# Pairing strands with a bulb-type lectin domain

A tryptophan sits on a strand near the start of our target, a bulb-type lectin domain-containing protein from Bacteroidota, at a site made mostly of β-strands. We follow a 63-residue minibinder against it. All structures and outcomes here are computer predictions, not measurements.

Target sequence: MYAWVVENTDAGRNFVAKIWKNGSGTSLTTGKAVARSVFVSGTDVYVAGYEYNGTHQVATVWKNGVTIPLSNGTSDMFANSVFVYGTDVYVAGREEVGPVYFAKIWKNGVLTTSANQLPLFGSYFHICK

Starting binder: MKITIEAIDFEGNEVEEILEESSNLKYLRISQDEDGVHIFIVLKDGTEILYDYKDLKKITVEQ

Predicted starting complex, target first:
């Protein structure tokens, strides 16, 4: 039996993701990380969120507890939603550069060139305003 | 499947919501805006559930 937890450990709305397997919990990160969505595909559990690297937020996916950064940490990037379609993993999020926001979409960890390449699965692919 | 949500309601009270379903979780999203924290849940049988709170403390999923 798997259990996984999203836990707010800071009044500043930081949500730390933890994974329990058979009563043994493991934090997905040791740092300042936020989990925003979970998608379950068969036995695989995907968590989308972001992790602070000391300077910028790094858009991140955790697959079965293994960290997969989506951005290189040179700007603030956020992963807000994850879903799996067939064998493909899609992540929606944004980049913030000063007051400007840019929609970002990753397919299998690779940033696409356009947000309009998203599959039309609105109920699963929710972008937070 | 069992989902336990520990949250703060719009009156500032701590609340606990327990969702027990025979279908397992497919998708969960936590979003936050000026109106609060929103938890959207989709189960494998197609069931969709939305919870709204002032703040979120913890979500536990057991399946």
């Amino acid at each position: 039996m798997y259990a996984w937890v999203v836990e707010n450990t800071d009044a500043g709305r930081n949500f730390v993701a933890k994974i329990w397997k058979n009563g043994s919990g493991t934090s997905l990160t040791t740092g300042k990380a936020v989990a925003r969505s979970v998608f379950v595909s068969g036995t695989d559990v995907y968590v989308a969120g972001y992790e602070y690297n000391g300077t910028h937020q790094v858009a991140t996916v955790w697959k079965n507890g293994v960290t997969i950064p989506l951005s290189n940490g040179t700007s603030d990037m956020f992963a807000n939603s994850v879903f799996v379609y067939g064998t493909d993993v899609y992540v929606a999020g944004r980049e913030e550069v000063g007051p400007v926001y840019f929609a970002k979409i990753w397919k299998n960890g690779v940033l696409t060139t356009s947000a309009n390449q998203l599959p039309l699965f609105g109920s699963y692919f929710h972008i937070c305003k | 499947m069992k989902i336990t949500i520990e949250a703060i309601d719009f009156e500032g009270n701590e609340v606990e919501e327990i969702l027990e379903e025979s279908s397992n979780l497919k998708y969960l999203r936590i979003s936050q805006d000026e109106d609060g924290v929103h938890i959207f849940i989709v189960l494998k049988d197609g069931t969709e559930i939305l919870y709204d709170y002032k703040d979120l403390k913890k979500i536990t999923v057991e399946q």

Initially, binder strand 3 pairs its backbone with target Arg36, Val38 and Val40, while strand 5 pairs with target Trp4, Val6 and Asn8. Each variant makes replacements in the parent sequence, the best binder so far, and is compared with it.

## p.Lys26Ala and p.Leu56Gln

Predicted binding is reduced. Binder Lys26 lies against target Phe39 and Tyr124, whereas the short alanine only grazes the target. Polar Gln56 keeps a backbone hydrogen bond to target Asn8 but loses leucine's contact with Phe15. The binder also shifts.

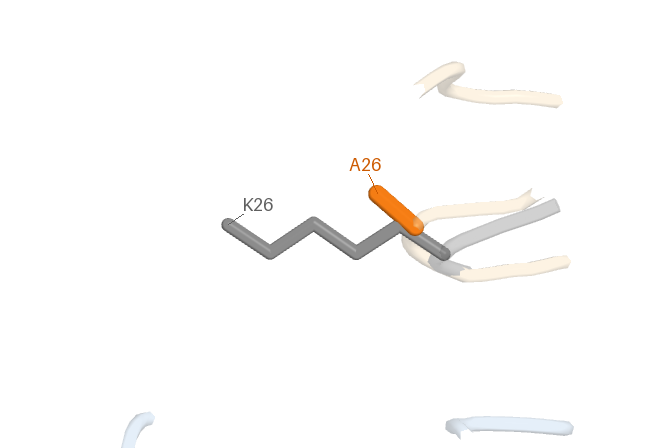
The p.Lys26Ala site with the old binder overlaid on the new pose, old side chain gray and new orange; target residues, blue in close-ups, are too distant to appear. These views use one predicted model apiece and draw its polar contacts as dashes; the discussion ignores those that don't recur across predictions.

## p.Tyr27Phe and p.Asp33Met

Predicted binding is essentially unchanged. Without its hydroxyl, binder residue 27 keeps target Phe39 but loses hydrogen bonds to Ser81 and the Tyr124 backbone. Binder Met33 gains contact with target Cys128. Either those bonds matter little or the changes offset each other.

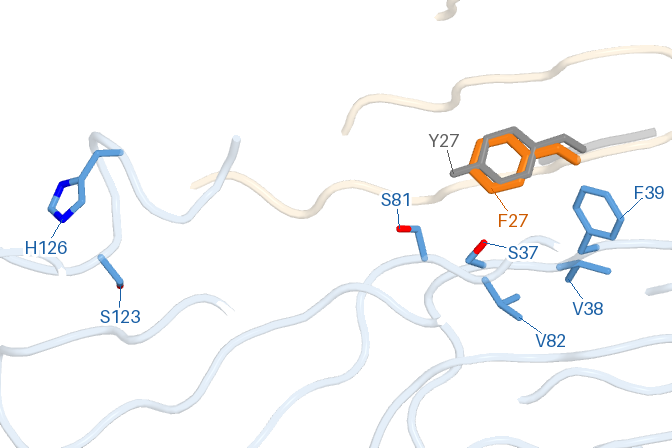
p.Tyr27Phe beside target Phe39, Ser81 and His126.

## p.Leu25Gln, p.Tyr27Val, p.Gln32Asn and p.Glu48Met

The result is a large predicted loss, with no reliable placement of the binder. In the parent sequence, Leu25 touches target Trp4 and Tyr27 covers Phe39 and Tyr124, while residues 32 and 48 are marginal. Losing hydrophobic and aromatic surface is a plausible cause.

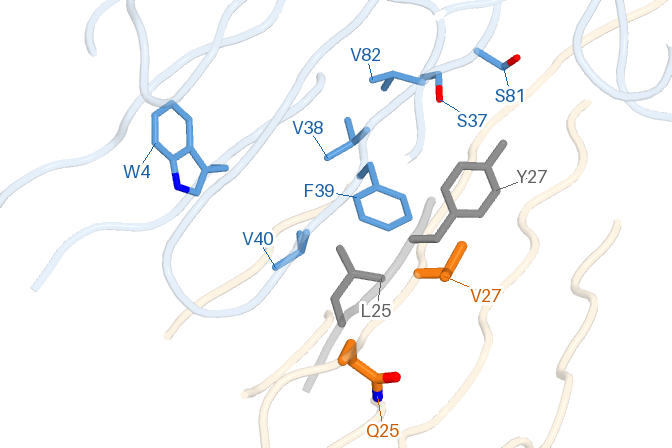
p.Tyr27Val and p.Leu25Gln with target Trp4, Phe39 and Ser81.

## p.Leu28His, p.Arg29Asp, p.Lys58Arg and p.Thr60Ser

This variant ranks worse, and its pose is uncertain. Binder Arg29 originally reaches the backbones of target Asn80 and His126, which a short, acidic aspartate is unlikely to reproduce. But binder Leu28 pairs with target Val38, and Lys58 and Thr60 touch target Val5, so blame cannot be assigned.

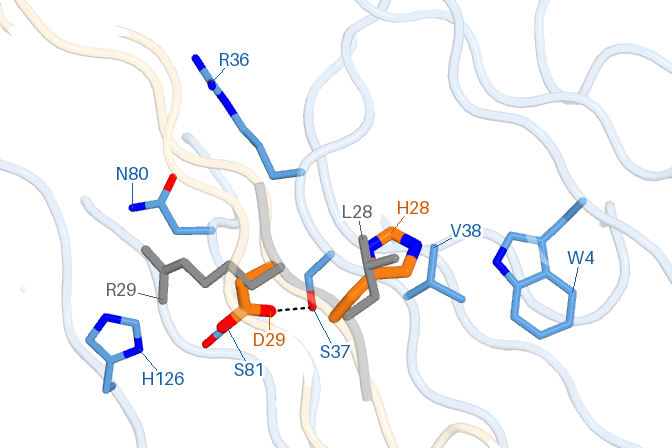
p.Arg29Asp and p.Leu28His near target Val38, Asn80 and His126.

## p.Lys26Leu and p.Leu56Asp

Predicted binding falls, and no convincing complex emerges. Leucine cannot make a side-chain hydrogen bond to target Tyr124, and aspartate puts a charge where binder Leu56 meets target Phe15. Either could contribute.

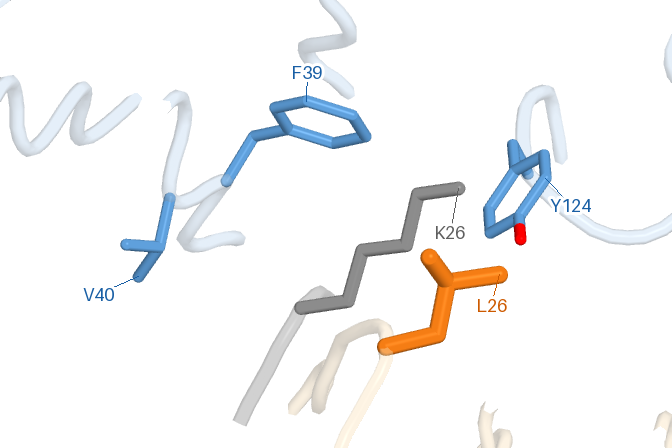
p.Lys26Leu overlaid on the earlier pose, with target Phe39, Val40 and Tyr124.

## p.Leu25Phe, p.Arg29Ile, p.Lys44Leu and p.Asp55Gln

This combination ranks far worse and has no dependable pose. Binder Ile29 lacks arginine's hydrogen-bonding tip, and neutral Gln55 cannot keep the salt bridge to target Arg13; both may matter. The other replacements alter a contact with target Trp4 and a peripheral binder loop.

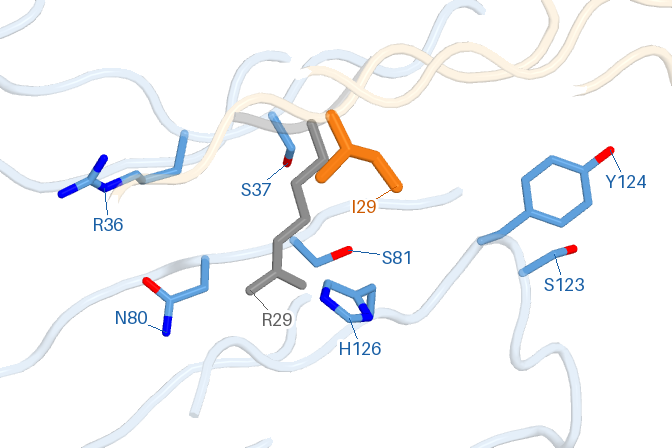
p.Arg29Ile overlaid on the earlier pose, near target Asn80, Ser81 and His126.

## p.Leu25Phe, p.Lys26Ala, p.Glu48Asp and p.Leu56Ala

A predicted loss follows, and the binder moves. Its Phe25 loses target Trp4, Ala26 loses Phe39 and Tyr124, and Asp48 makes no lasting contact. Binder Ala56 still touches target Phe15, so keeping that contact is apparently not enough.

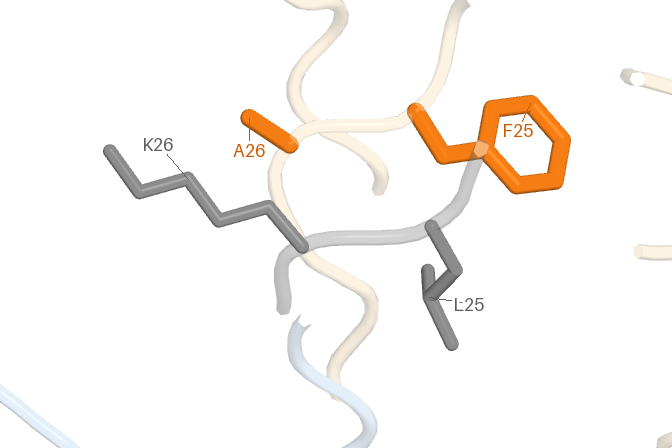
p.Lys26Ala and p.Leu25Phe with the old binder overlaid on the new pose and no target residue close enough to draw.

## p.Arg29Gln and p.Gln63Met

The ranking stays about level, although the interface rearranges. Binder Gln29 trades arginine's contacts for packing against target Phe39 and Phe125 and a hydrogen bond to the Val82 backbone. Binder Met63 touches target Trp4 but loses backbone pairing with Tyr2. Arginine therefore seems dispensable at 29.

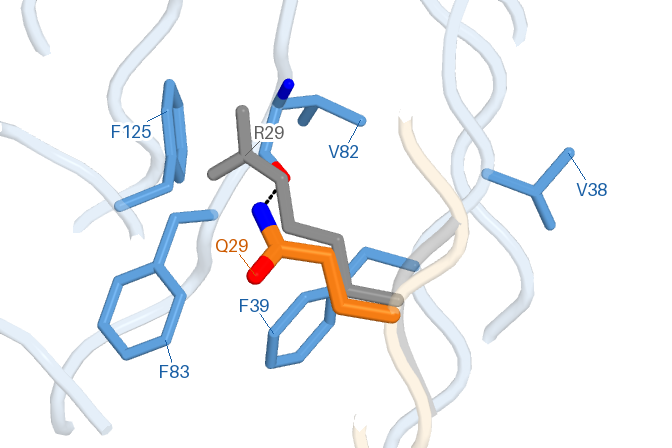
p.Arg29Gln with the old binder overlaid on the new pose, beside target Phe39, Val82 and Phe125.

## p.Leu25Tyr, p.Glu34Val, p.Lys44Ile and p.Lys57Leu

Predicted binding is reduced, leaving the pose unresolved. Binder residues 34 and 44 hardly meet the target, and residue 57 pairs with target Asn8 through backbone atoms that leucine also has. Tyrosine at 25 might fit poorly against target Trp4, but the contacts give no clear explanation.

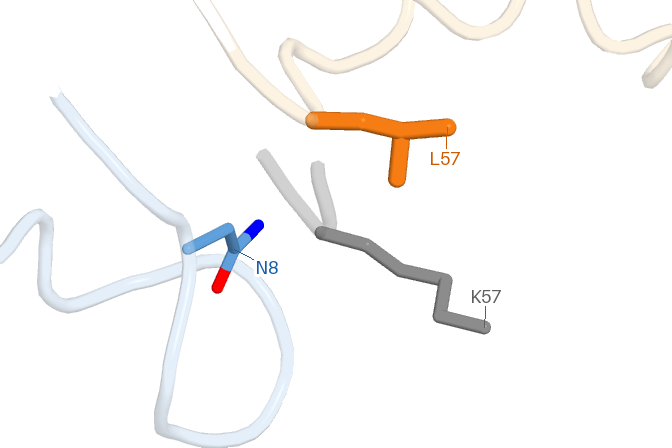
p.Lys57Leu next to target Asn8.

## p.Arg29Gln and p.Ile59Val

This pair brings a large predicted gain and becomes the parent sequence. Binder Gln29 again touches target Phe39 and bonds to the Val82 backbone, while the smaller Val59 keeps its pairing with target Val6.

Strand 3 slides along the target: binder Leu28 now pairs with target Val40, and Ile30 with Val38. Binder Met1 and Ile3 also reach target Val40. Since p.Arg29Gln gives no gain alongside p.Gln63Met, its companion appears to matter, though neither replacement here is tested alone.

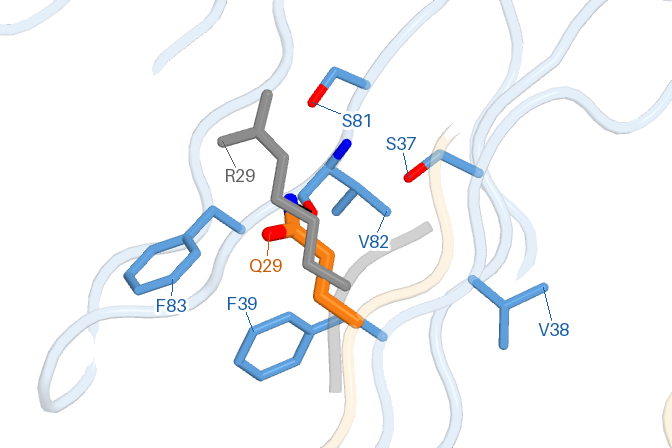
p.Arg29Gln with the old binder overlaid on the new pose, near target Phe39, Ser81 and Val82.

## p.Lys58Tyr and p.Val61Phe

Predicted binding drops sharply. Binder Tyr58 keeps target Val5 but loses Glu7, a natural partner for lysine's positive charge. Binder Phe61 spreads over target Tyr2, Trp4, Val40 and Val45, yet its backbone pairing with Trp4 disappears as the pose shifts. Extra packing may not repay disturbed pairing.

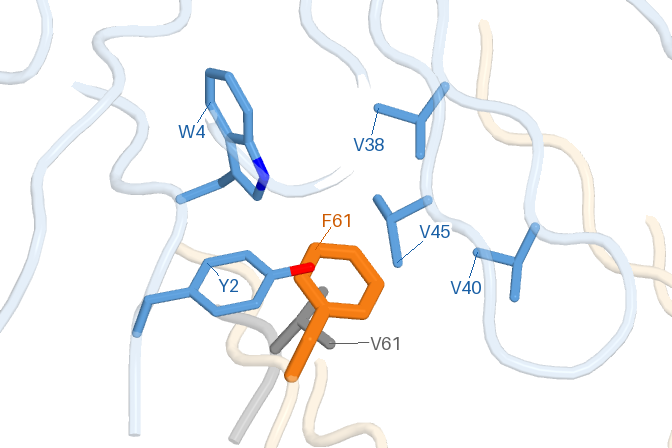
p.Val61Phe among target Tyr2, Trp4, Val40 and Val45.

## p.Leu25Ala, p.Leu28Ala, p.Asp33Glu and p.Gln63Ser

The variant ranks worse. Binder Ala28 stays paired with target Val40 but no longer packs against it, Ser63 loses pairing with target Tyr2, and Ala25 loses a faint contact. These losses probably outweigh binder Glu33's new contact with target Tyr124.

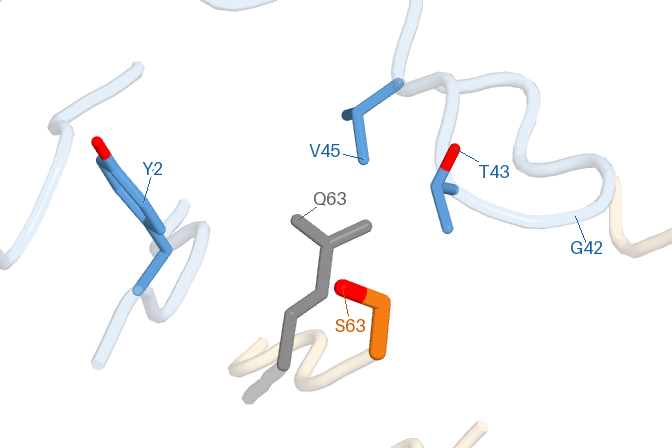
p.Gln63Ser near target Tyr2 and Thr43.

## p.Leu25Val, p.Tyr27Leu, p.Lys58Ile and p.Val61Leu

Here the predicted loss is large. Binder Leu27 gives up the ring's packing on target Phe39, Ser41 and Phe83, and Ile58 loses target Glu7. Binder Val25 remains marginal, while Leu61 touches target Trp4 and Val38. Strand 3 slips back to its original pairing, suggesting that the ring at 27 helps hold the newer one.

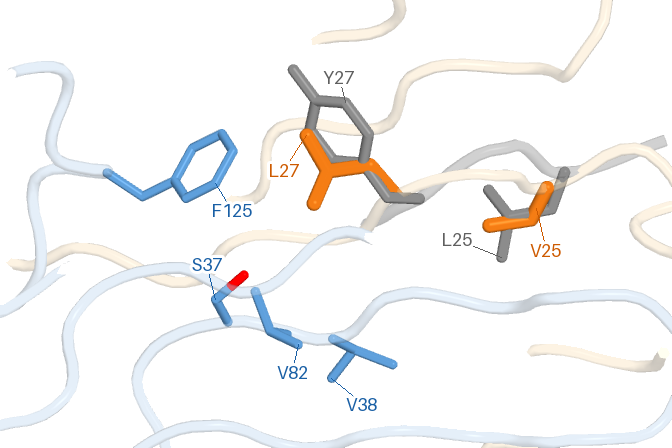
p.Tyr27Leu and p.Leu25Val with the old binder overlaid on the new pose, near target Ser37, Val38 and Val82.

## p.Tyr27Phe, p.Leu28Ile, p.Ile30Met and p.Val61Phe

Predicted binding is improved, and all four replacements pass into the parent sequence. Binder Phe27 keeps tyrosine's packing partners. Binder Ile28 adds target Trp4, and the long, flexible Met30 reaches beyond target Val38 to Trp4, Val6 and Phe15.

Binder Phe61 packs against target Tyr2 and Trp4, this time with Lys58 present and backbone pairing intact. Fuller hydrophobic coverage of Trp4 is a likely benefit, though no single replacement can take the credit.

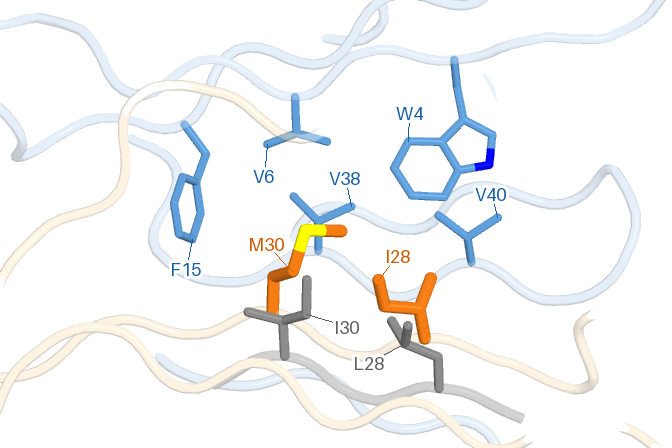
p.Ile30Met and p.Leu28Ile against target Trp4, Val6, Phe15, Val38 and Val40.

## p.Lys26Tyr and p.Glu62Thr

The pair ranks much worse, which its own contacts do not explain. Binder residue 26 keeps its backbone bond to target Ser41, and residue 62 remains peripheral. The cost may be indirect, since binder Ile28 and Met30 both lose target Trp4.

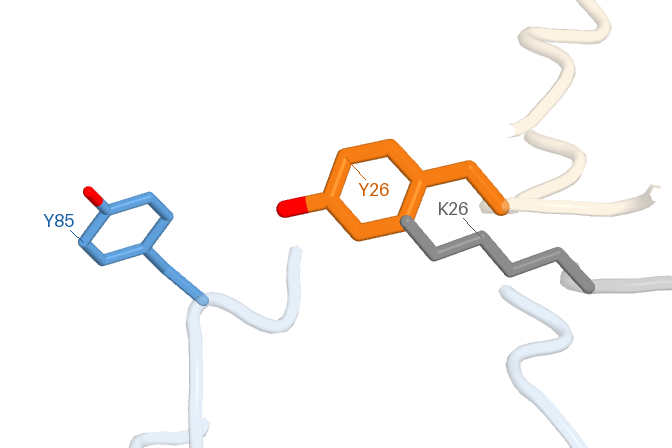
p.Lys26Tyr with target Tyr85.

## p.Gln32Trp and p.Asp55Tyr

Predicted binding is greatly reduced. Binder Gln32 and Asp55 both hydrogen-bond to target Asn8, and neither aromatic successor does. Trp32 packs against target Val6 and Ala35 through Val38, while Tyr55 only brushes the target. Binder Ile28 also loses target Trp4 and Val40. This corner seems to suit smaller polar groups.

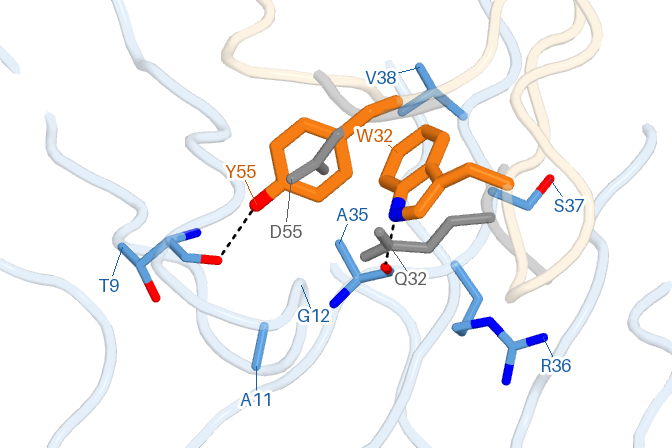
p.Gln32Trp and p.Asp55Tyr near target Ala11, Gly12, Ala35 and Arg36.

## p.Phe40Val, p.Lys57Glu, p.Val59Phe and p.Thr60Lys

A steep predicted loss results, although all four binder positions keep their target partners: Tyr124, Asn8, Trp4 with Val6, and Val5, respectively. Elsewhere, binder Met30 loses target Phe15 and Lys26 loses its bond to Ser41. Crowding by binder Phe59 is possible, but the cause is unclear.

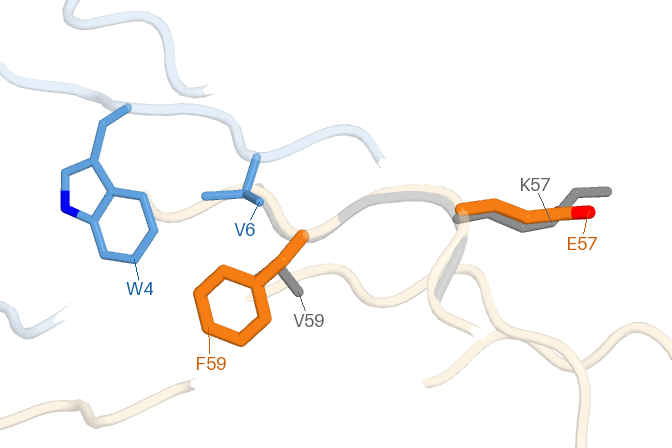
p.Val59Phe and p.Lys57Glu with target Trp4 and Val6.

## What the predictions favor

The best design carries p.Tyr27Phe, p.Leu28Ile, p.Arg29Gln, p.Ile30Met, p.Ile59Val and p.Val61Phe. It ranks far better than the start, and its interface is predicted with confidence.

Final binder: MKITIEAIDFEGNEVEEILEESSNLKFIQMSQDEDGVHIFIVLKDGTEILYDYKDLKKVTFEQ

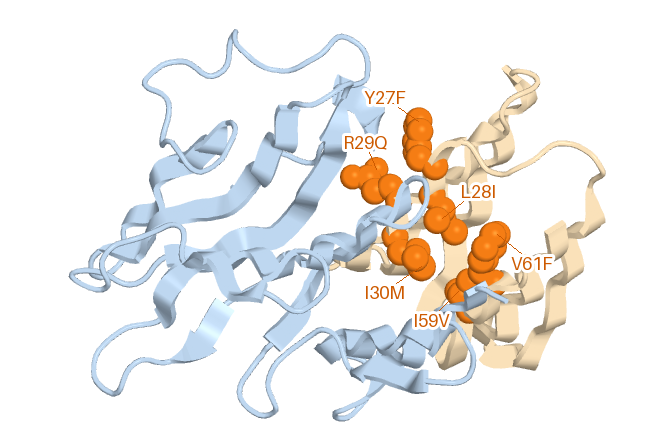
The final complex, target pale blue and binder pale orange, with side chains that differ from the start as orange spheres.

The predictions favor two well-paired binder strands, one along target Arg36 to Val40 and the other along target Tyr2 to Asn8. Their side chains gather around target Trp4: branched isoleucine at binder position 28, flexible methionine at 30, compact valine at 59 and phenylalanine at 61, provided the backbone stays paired.

Near target Phe39, they favor an aromatic ring at binder position 27 and glutamine at 29, which hydrogen-bonds to target Ser81 and nearby backbone. Binder Gln32 and Asp55 supply polar partners for target Asn8, Leu56 covers target Phe15, and Lys58 lies beside target Glu7.

Because replacements come in groups, the cautions are inferences. The predictions argue against bulky rings at binder positions 32, 55 and 59, against removing the ring at 27 or trimming 28 to alanine, and against replacing Lys26 or Lys58. Added bulk looks most useful where it covers the target's hydrophobic patch and leaves strand pairing intact.